User: The target is a MerR-family HTH transcriptional regulator from Entomoplasmatales: MKKLYLKDISKEIDLPEYVLRFYDKKGLIPFMNRDENNYRYIYYDKVSWLKTISCLKKAGMPLKEIKKYVDLALVGEQTFEERLKIILKQEKETLKQIEVLKEQLEFIQYKKEFYNKKSK
The starting binder is a nanobody: EVQLVESGGGLVKPGGSLRLSCAASGFTISDYIMAWFRQAPGKEREFVSAILTDGDTVYADSVKGRFTISRDNAKNSLYLQMNSLRAEDTAVYYCAAFRWGYGGPSKSYWGQGTLVTVSS

Predicted complex (target, then binder):
């Protein structure tokens, strides 16, 4: 079974080692191991799980919700619907953020047109 | 040494109420994700409800609003209050315990189940 240490993990999922240590400290990586020299590692088959956690964090999901998602996964396949609800809630929040950014862009475009008009 | 013992099952009329208990021994339930599952004849076991270590609760859609999970840490016991019971709630109900250990999931524990029959 292949072990990946923080340096290897960092390359595999494109996150700095200090971010991985932060996630581990916050309880987001419950499958993290320590070797006899106290160095952190995961087994390779956990890379996809860590990628999922990273994506949820980047999407802006609160740490408490990510932990709930991870804990429900521990319970098993029978919690797929409950985990889907967590994902759907985050989708709704992400859509709201997109609308805010669209409004901000409209203002910027207005100022751009204003200044272009004056330069002529 | 670890045991989960469910009790409180029985025959109840539709619309009635029943309270299930699960007495835990050999471990402290507040350190675990505690859950109820059920299995109707000829069907797969399904998730009913869980209470997480921080006290947050999760319910399957089919029982939300009718069932309430709770725990009593002093008695080391888990409960399921079942109200507005329906024929489709007929099943063997199982108490289960899950925990993250070092490096991944720790051994899960399961009770033997208690039968709930909802029938006129």
């Amino acid at each position: 079974m292949k072990k990946l240490y923080l340096k290897d993990i960092s390359k595999e999922i494109d996150l700095p080692e200090y971010v991985l240590r932060f996630y581990d400290k916050k309880g987001l990586i419950p499958f993290m191991n320590r070797d006899e020299n106290n160095y952190r590692y995961i087994y390779y088959d956990k890379v996809s799980w860590l990628k999922t956690i990273s994506c949820l964090k980047k999407a802006g999901m609160p740490l408490k919700e990510i932990k709930k998602y991870v804990d429900l996964a521990l319970v098993g396949e029978q919690t797929f619907e409950e985990r889907l609800k967590i994902i759907l809630k985050q989708e709704k929040e992400t859509l709201k953020q997109i609308e805010v950014l669209k409004e901000q862009l409209e203002f910027i475009q207005y100022k751009k047109e204003f200044y272009n008009k004056k330069s002529k | 040494e670890v045991q989960l013992v469910e009790s409180g099952g029985g025959l109840v009329k539709p619309g009635g109420s029943l309270r299930l208990s699960c007495a835990a021994s050999g471990f402290t339930i507040s350190d675990y994700i505690m859950a109820w599952f059920r299995q109707a004849p000829g069907k797969e076991r399904e998730f009913v409800s869980a209470i997480l270590t921080d006290g947050d609760t999760v319910y399957a859609d089919s029982v939300k609003g009718r069932f309430t999970i709770s725990r009593d840490n002093a008695k080391n016991s888990l409960y399921l209050q079942m109200n507005s019971l329906r024929a489709e709630d007929t099943a063997v109900y199982y108490c289960a315990a899950f925990r993250w250990g070092y490096g991944g999931p720790s051994k899960s524990y399961w009770g033997q189940g208690t039968l709930v029959t909802v029938s006129s």
Where does it sit?

Expert: All structures and binding effects here are computed, not measured, and numbering is sequential along each chain. The binder covers a mostly helical site. Its framework residues F37 and F47 lie around target Q78, CDR2 meets target K68, L72 and E82, and CDR3 spans target L74, V75, P30 and N33.

User: In the first round, where does G103->D stand relative to the starting binder?

Expert: Ahead in predicted binding, so it becomes the incumbent. In CDR3, the glycine skims target P30 through N33, while the aspartate skims target N33 and Y43. Binder W100 gains target F31, but binder Y102 and P105 lose target R34 and L74, respectively. The benefit may come from repositioning the loop.

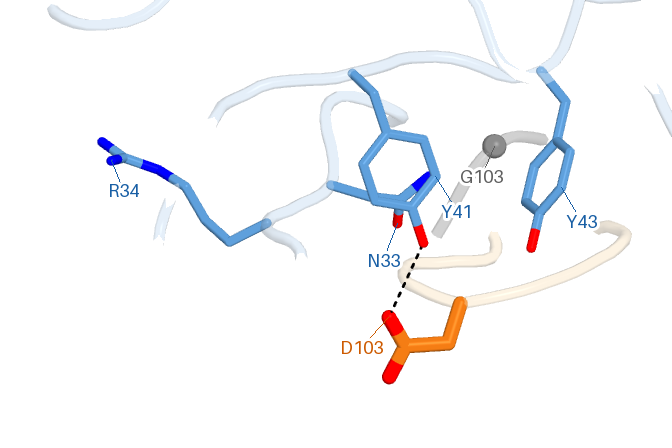
G103->D, with the old binder laid onto the new pose, shows the old side chain in gray, the new in orange and target N33, R34, Y41 and Y43 in blue. The close-ups each come from a single predicted structure, whose polar contacts are dashed; the text counts only contacts that most of the models share.

User: Any binding penalty from V58->A + Y59->A?

Expert: None is predicted, and no bonus either, so the incumbent stays. In CDR2, A58 keeps target L72 but loses E82, while position 59 is peripheral with either side chain. A new backbone hydrogen bond between binder T57 and target K68 may offset the lost packing.

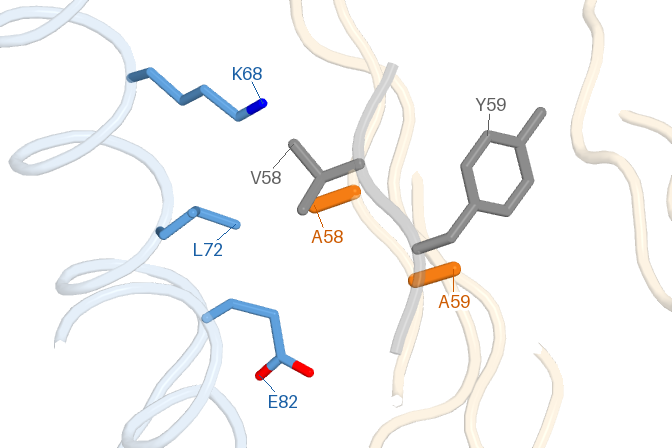
V58->A + Y59->A is shown with target K68, L72 and E82.

User: Would F98->Y + D103->F disrupt binding?

Expert: Yes, predicted binding suffers, and the pair is dropped. Either ring at CDR3 position 98 rests on target L74 and V75, and binder F103 sits against target Y43, which the aspartate only grazes. These contacts do not explain the decline or single out either mutation.

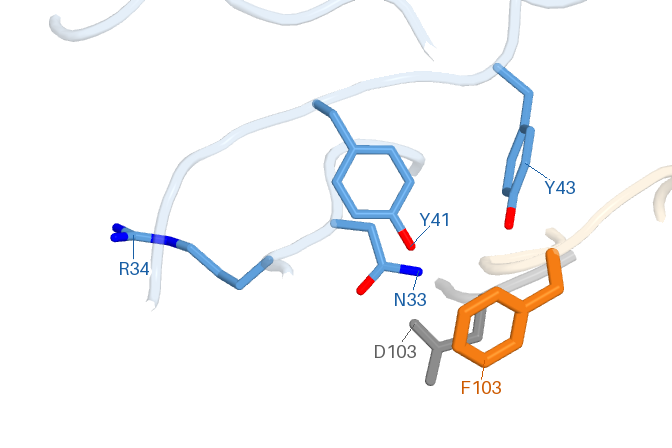
D103->F is shown with target N33, R34, Y41 and Y43.

User: Is D56->E expected to keep, gain or lose binding?

Expert: Likely to keep it, and D56 stays. This CDR2 aspartate hardly reaches target K64 and K68. The longer glutamate forms a salt bridge with target K68 but also approaches target E65, so attraction and repulsion may cancel.

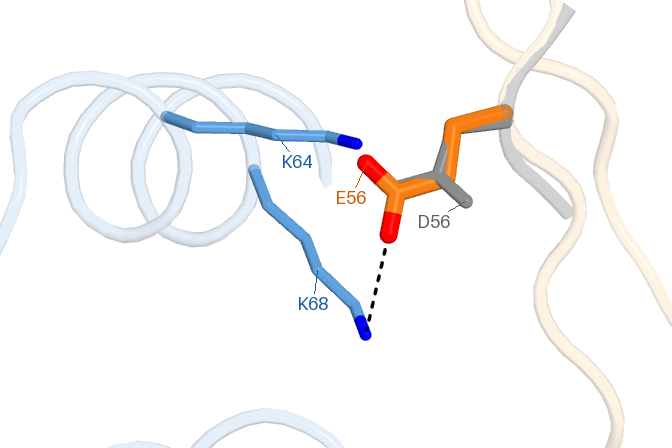
D56->E is shown with target K64 and K68.

User: Claim: the D56->R + F98->I variant and the incumbent bind about equally. True or false?

Expert: False; the variant is predicted to bind far worse and is discarded. It cannot be placed reliably, so its contacts are unknown. Arginine might repel target K64 and K68, and isoleucine removes the ring covering target L74 and V75, but the effects cannot be separated.

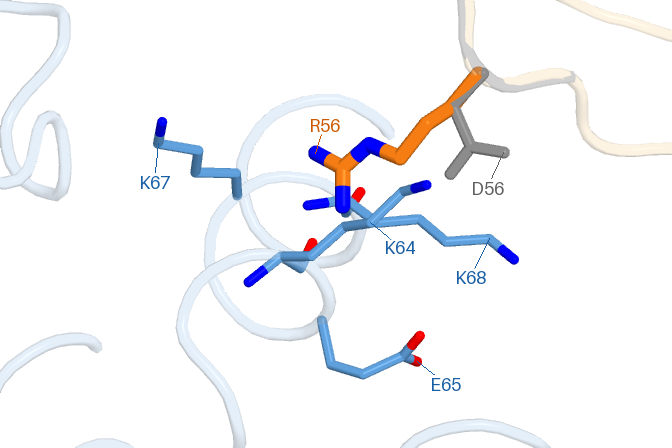
D56->R, with the variant laid onto the earlier pose, is shown with target K64, E65, K67 and K68.

User: Where does I33->R + Y102->N stand against the incumbent?

Expert: Level in modelled binding, so neither is kept. In CDR1, I33 touches target D71; arginine adds a salt bridge there and reaches target L74. CDR3 position 102 makes only glancing contacts either way. Binder D103 now approaches the like charge of target D45, possibly offsetting the new bridge.

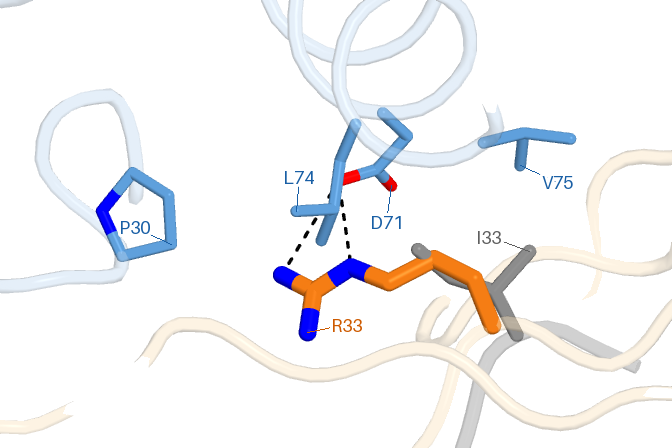
I33->R is shown with target P30, D71, L74 and V75.

User: Any binding penalty from T53->L + S106->P?

Expert: None; it is a predicted bonus, and both join the incumbent. In CDR2, T53 has no consistent partner, whereas L53 lies against target D71 and makes a backbone hydrogen bond to it. In CDR3, P106 settles onto target L74, which serine only brushes, plausibly because its nonpolar ring suits leucine. Binder G104 also gains a backbone hydrogen bond to target D45. Neither mutation can take sole credit.

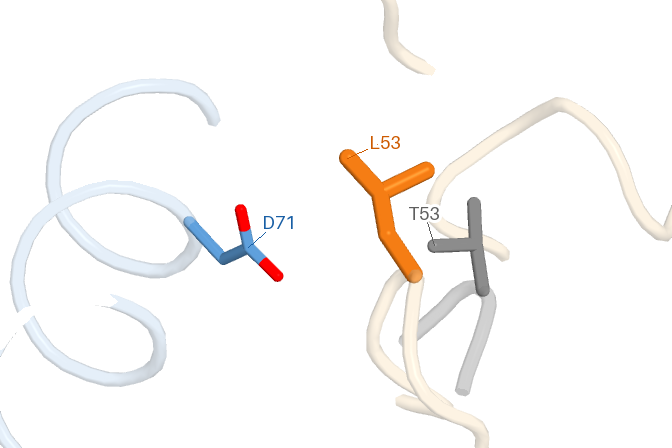
T53->L is shown with target D71.

User: Would the reversion D103->G disrupt binding?

Expert: Yes, computed binding weakens, so D103 stays. The aspartate now rests against target M1 and Y43, despite the nearby negative charge of target D45. Glycine makes little contact with them, and binder Y102 loses its backbone hydrogen bond to target K46. Packing and loop shape may outweigh the repulsion.

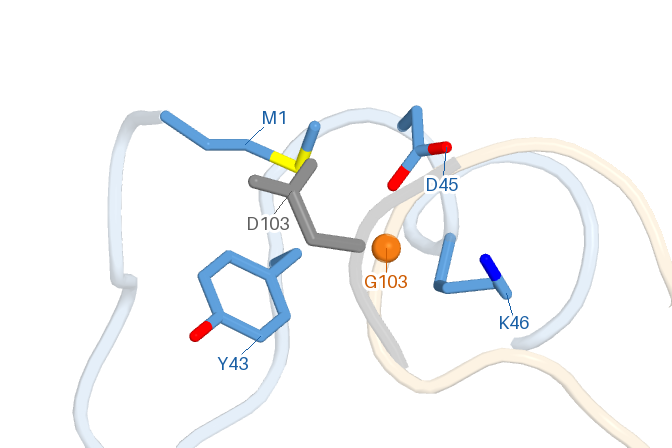
D103->G is shown with target M1, Y43, D45 and K46.

User: Should F98->M + D103->L keep, gain or lose binding?

Expert: Likely to lose it by a wide margin, so the incumbent holds. No dependable pose emerges. The pair replaces a ring on target V75 and an aspartate on target M1 and Y43 with flexible nonpolar side chains, which suggests that hydrophobicity alone is not enough at these CDR3 positions.

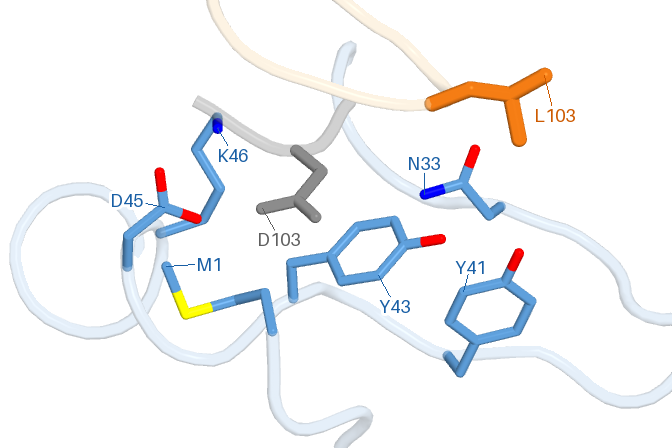
D103->L, with the variant laid onto the earlier pose, is shown with target M1, Y43, D45 and K46.

User: Claim: Y102->H binds about as well as the incumbent. True or false?

Expert: True, according to the prediction, and it is not adopted. The tyrosine lies against target N33 and Y43, with a backbone hydrogen bond to target K46. Histidine keeps a ring on target Y43 and hydrogen-bonds to target N33 instead, apparently an even trade.

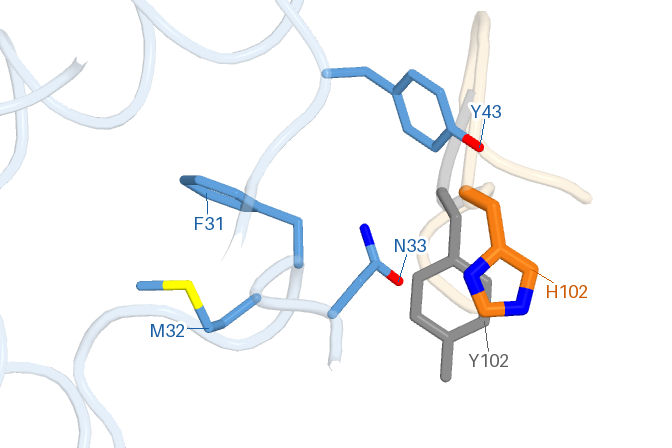
Y102->H is shown with target F31, M32, N33 and Y43.

User: Where does Y102->G + P105->Q stand?

Expert: Ahead of the incumbent in predicted binding, and both carry forward. Glycine gives up the tyrosine's packing, but binder Q105 hydrogen-bonds to target K46, where proline has no stable contact. Binder G104 gains a backbone hydrogen bond to target N33, while binder positions 101 and 102 lose theirs to target K46. A more flexible CDR3 may fit this polar patch better.

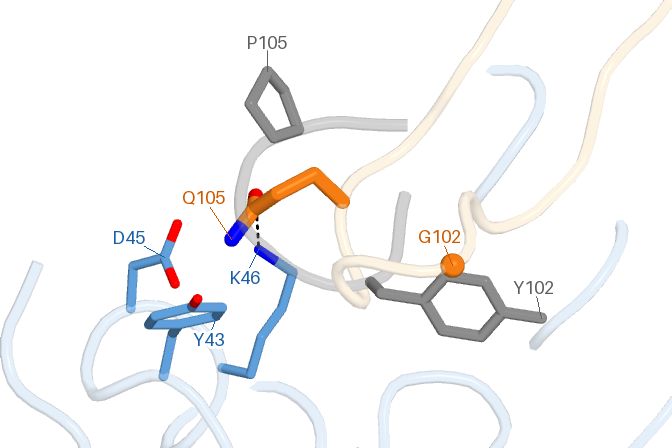
Y102->G + P105->Q, with the old binder laid onto the new pose, is shown with target Y43, D45 and K46.

User: Any binding penalty from I33->V + R99->V?

Expert: None is computed, nor any bonus, so the incumbent remains. The shorter binder V33 keeps target D71 but loses V75, and CDR3 position 99 only grazes target L74 either way. Binder W100 loses target W49 and binder P106 loses target L74. The contacts do not explain why these losses are tolerated.

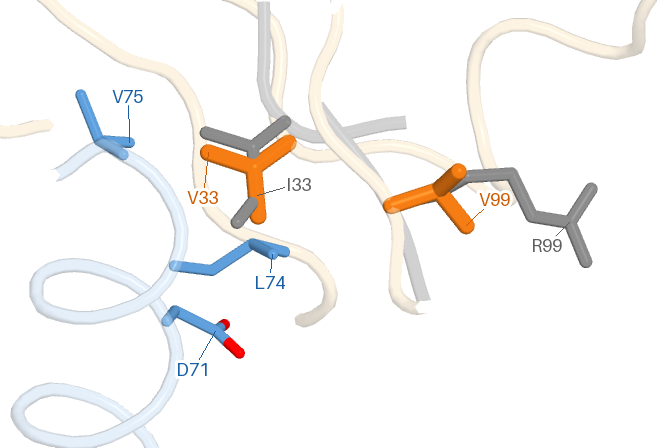
I33->V + R99->V is shown with target D71, L74 and V75.

User: Would R99->M + W100->D disrupt binding?

Expert: Yes, severely in the prediction, and the pair is rejected. Binder W100 spans target P30, F31, K46, W49 and L74, whereas aspartate retains only P30. Binder M99 has no lasting contact, and binder L53 loses its hydrogen bond to target D71. A small charged group probably suits this largely nonpolar patch poorly, though this round does not isolate it.

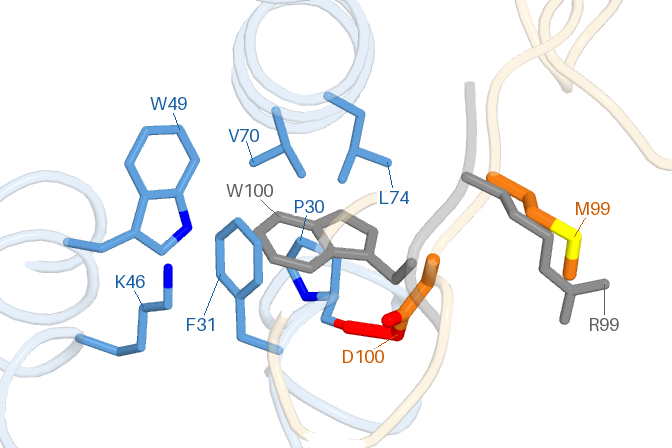
R99->M + W100->D is shown with target P30, F31, K46, W49, V70 and L74.

User: Is R99->G expected to keep, gain or lose binding?

Expert: Likely to gain binding, and it becomes the incumbent. Both residues merely brush target L74, but binder I33 now reaches that leucine too. Since valine at 99 brings no gain alongside I33->V, glycine's backbone freedom may matter more than removing the charge.

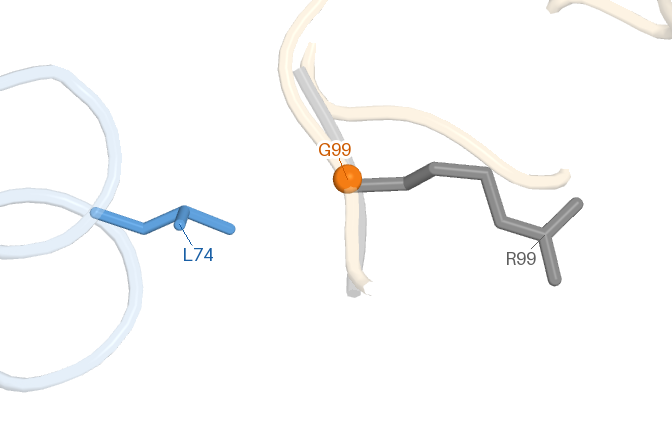
R99->G is shown with target L74.

User: Claim: W100->L + Q105->R and the incumbent bind about equally. True or false?

Expert: False; modelled binding is far worse, and neither is kept. Of the tryptophan's partners, leucine holds only target P30. Binder R105 touches target M1 in place of the glutamine's hydrogen bond to target K46, and binder F98 and P106 both lose target L74. Either mutation could contribute.

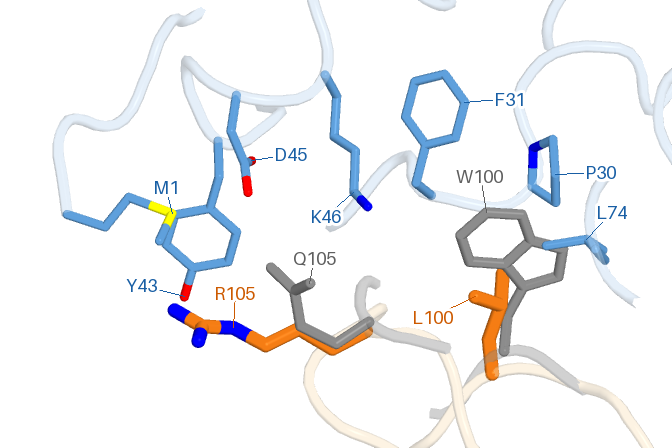
W100->L + Q105->R is shown with target M1, P30, F31, K46 and L74.

User: Where does W100->L alone stand?

Expert: Far behind the incumbent in predicted binding, so W100 stays. Leucine keeps target P30, F31 and L74 but misses K46 and W49. Binder G104 and Q105 lose their hydrogen bonds, and binder F98 loses target L74. The broad indole ring seems both to fill this patch and to support the surrounding loop.

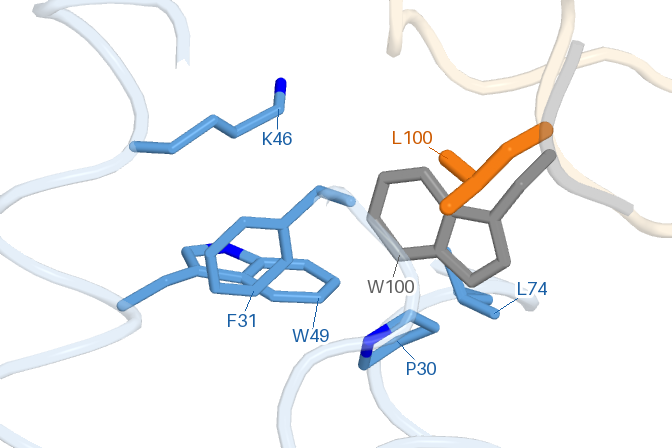
W100->L is shown with target P30, F31, K46, W49 and L74.

User: Which design is best overall?

Expert: The one carrying T53->L + R99->G + Y102->G + G103->D + P105->Q + S106->P, predicted to bind far better than the start: EVQLVESGGGLVKPGGSLRLSCAASGFTISDYIMAWFRQAPGKEREFVSAILLDGDTVYADSVKGRFTISRDNAKNSLYLQMNSLRAEDTAVYYCAAFGWGGDGQPKSYWGQGTLVTVSS

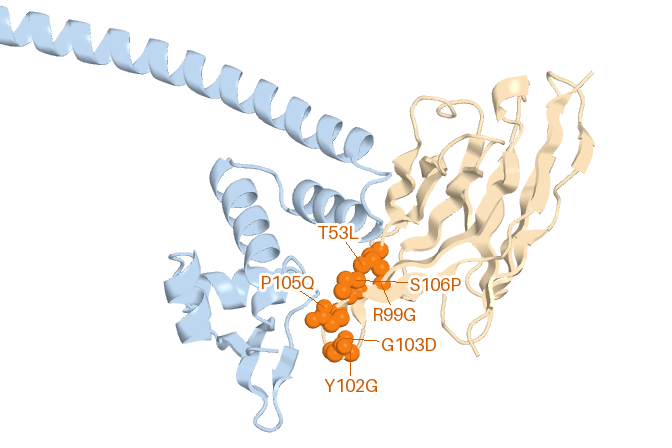
The whole final complex shows the target in pale blue, the binder in pale orange and the side chains that differ from the start as orange spheres.

User: What does this target want from a binder?

Expert: The predictions most clearly favor tryptophan at binder position 100, against target P30, F31, K46, W49 and L74. Single mutations also support glycine at 99 and aspartate at 103. Binder L53 and P106, on target D71 and L74, are favored as a pair, as are a small G102 and a polar Q105, which bonds to target K46.

Nonpolar binder I33 and F98 cover target L74 and V75. The framework rings F37 and F47 and the salt bridge from binder D61 to target K85 extend the modelled interface, though no round tests them.

The predictions argue against shrinking W100 or replacing F98, although F98 only ever changes alongside another residue. They also give little reason to chase new salt bridges, since those to target K68 and D71 come with no net gain.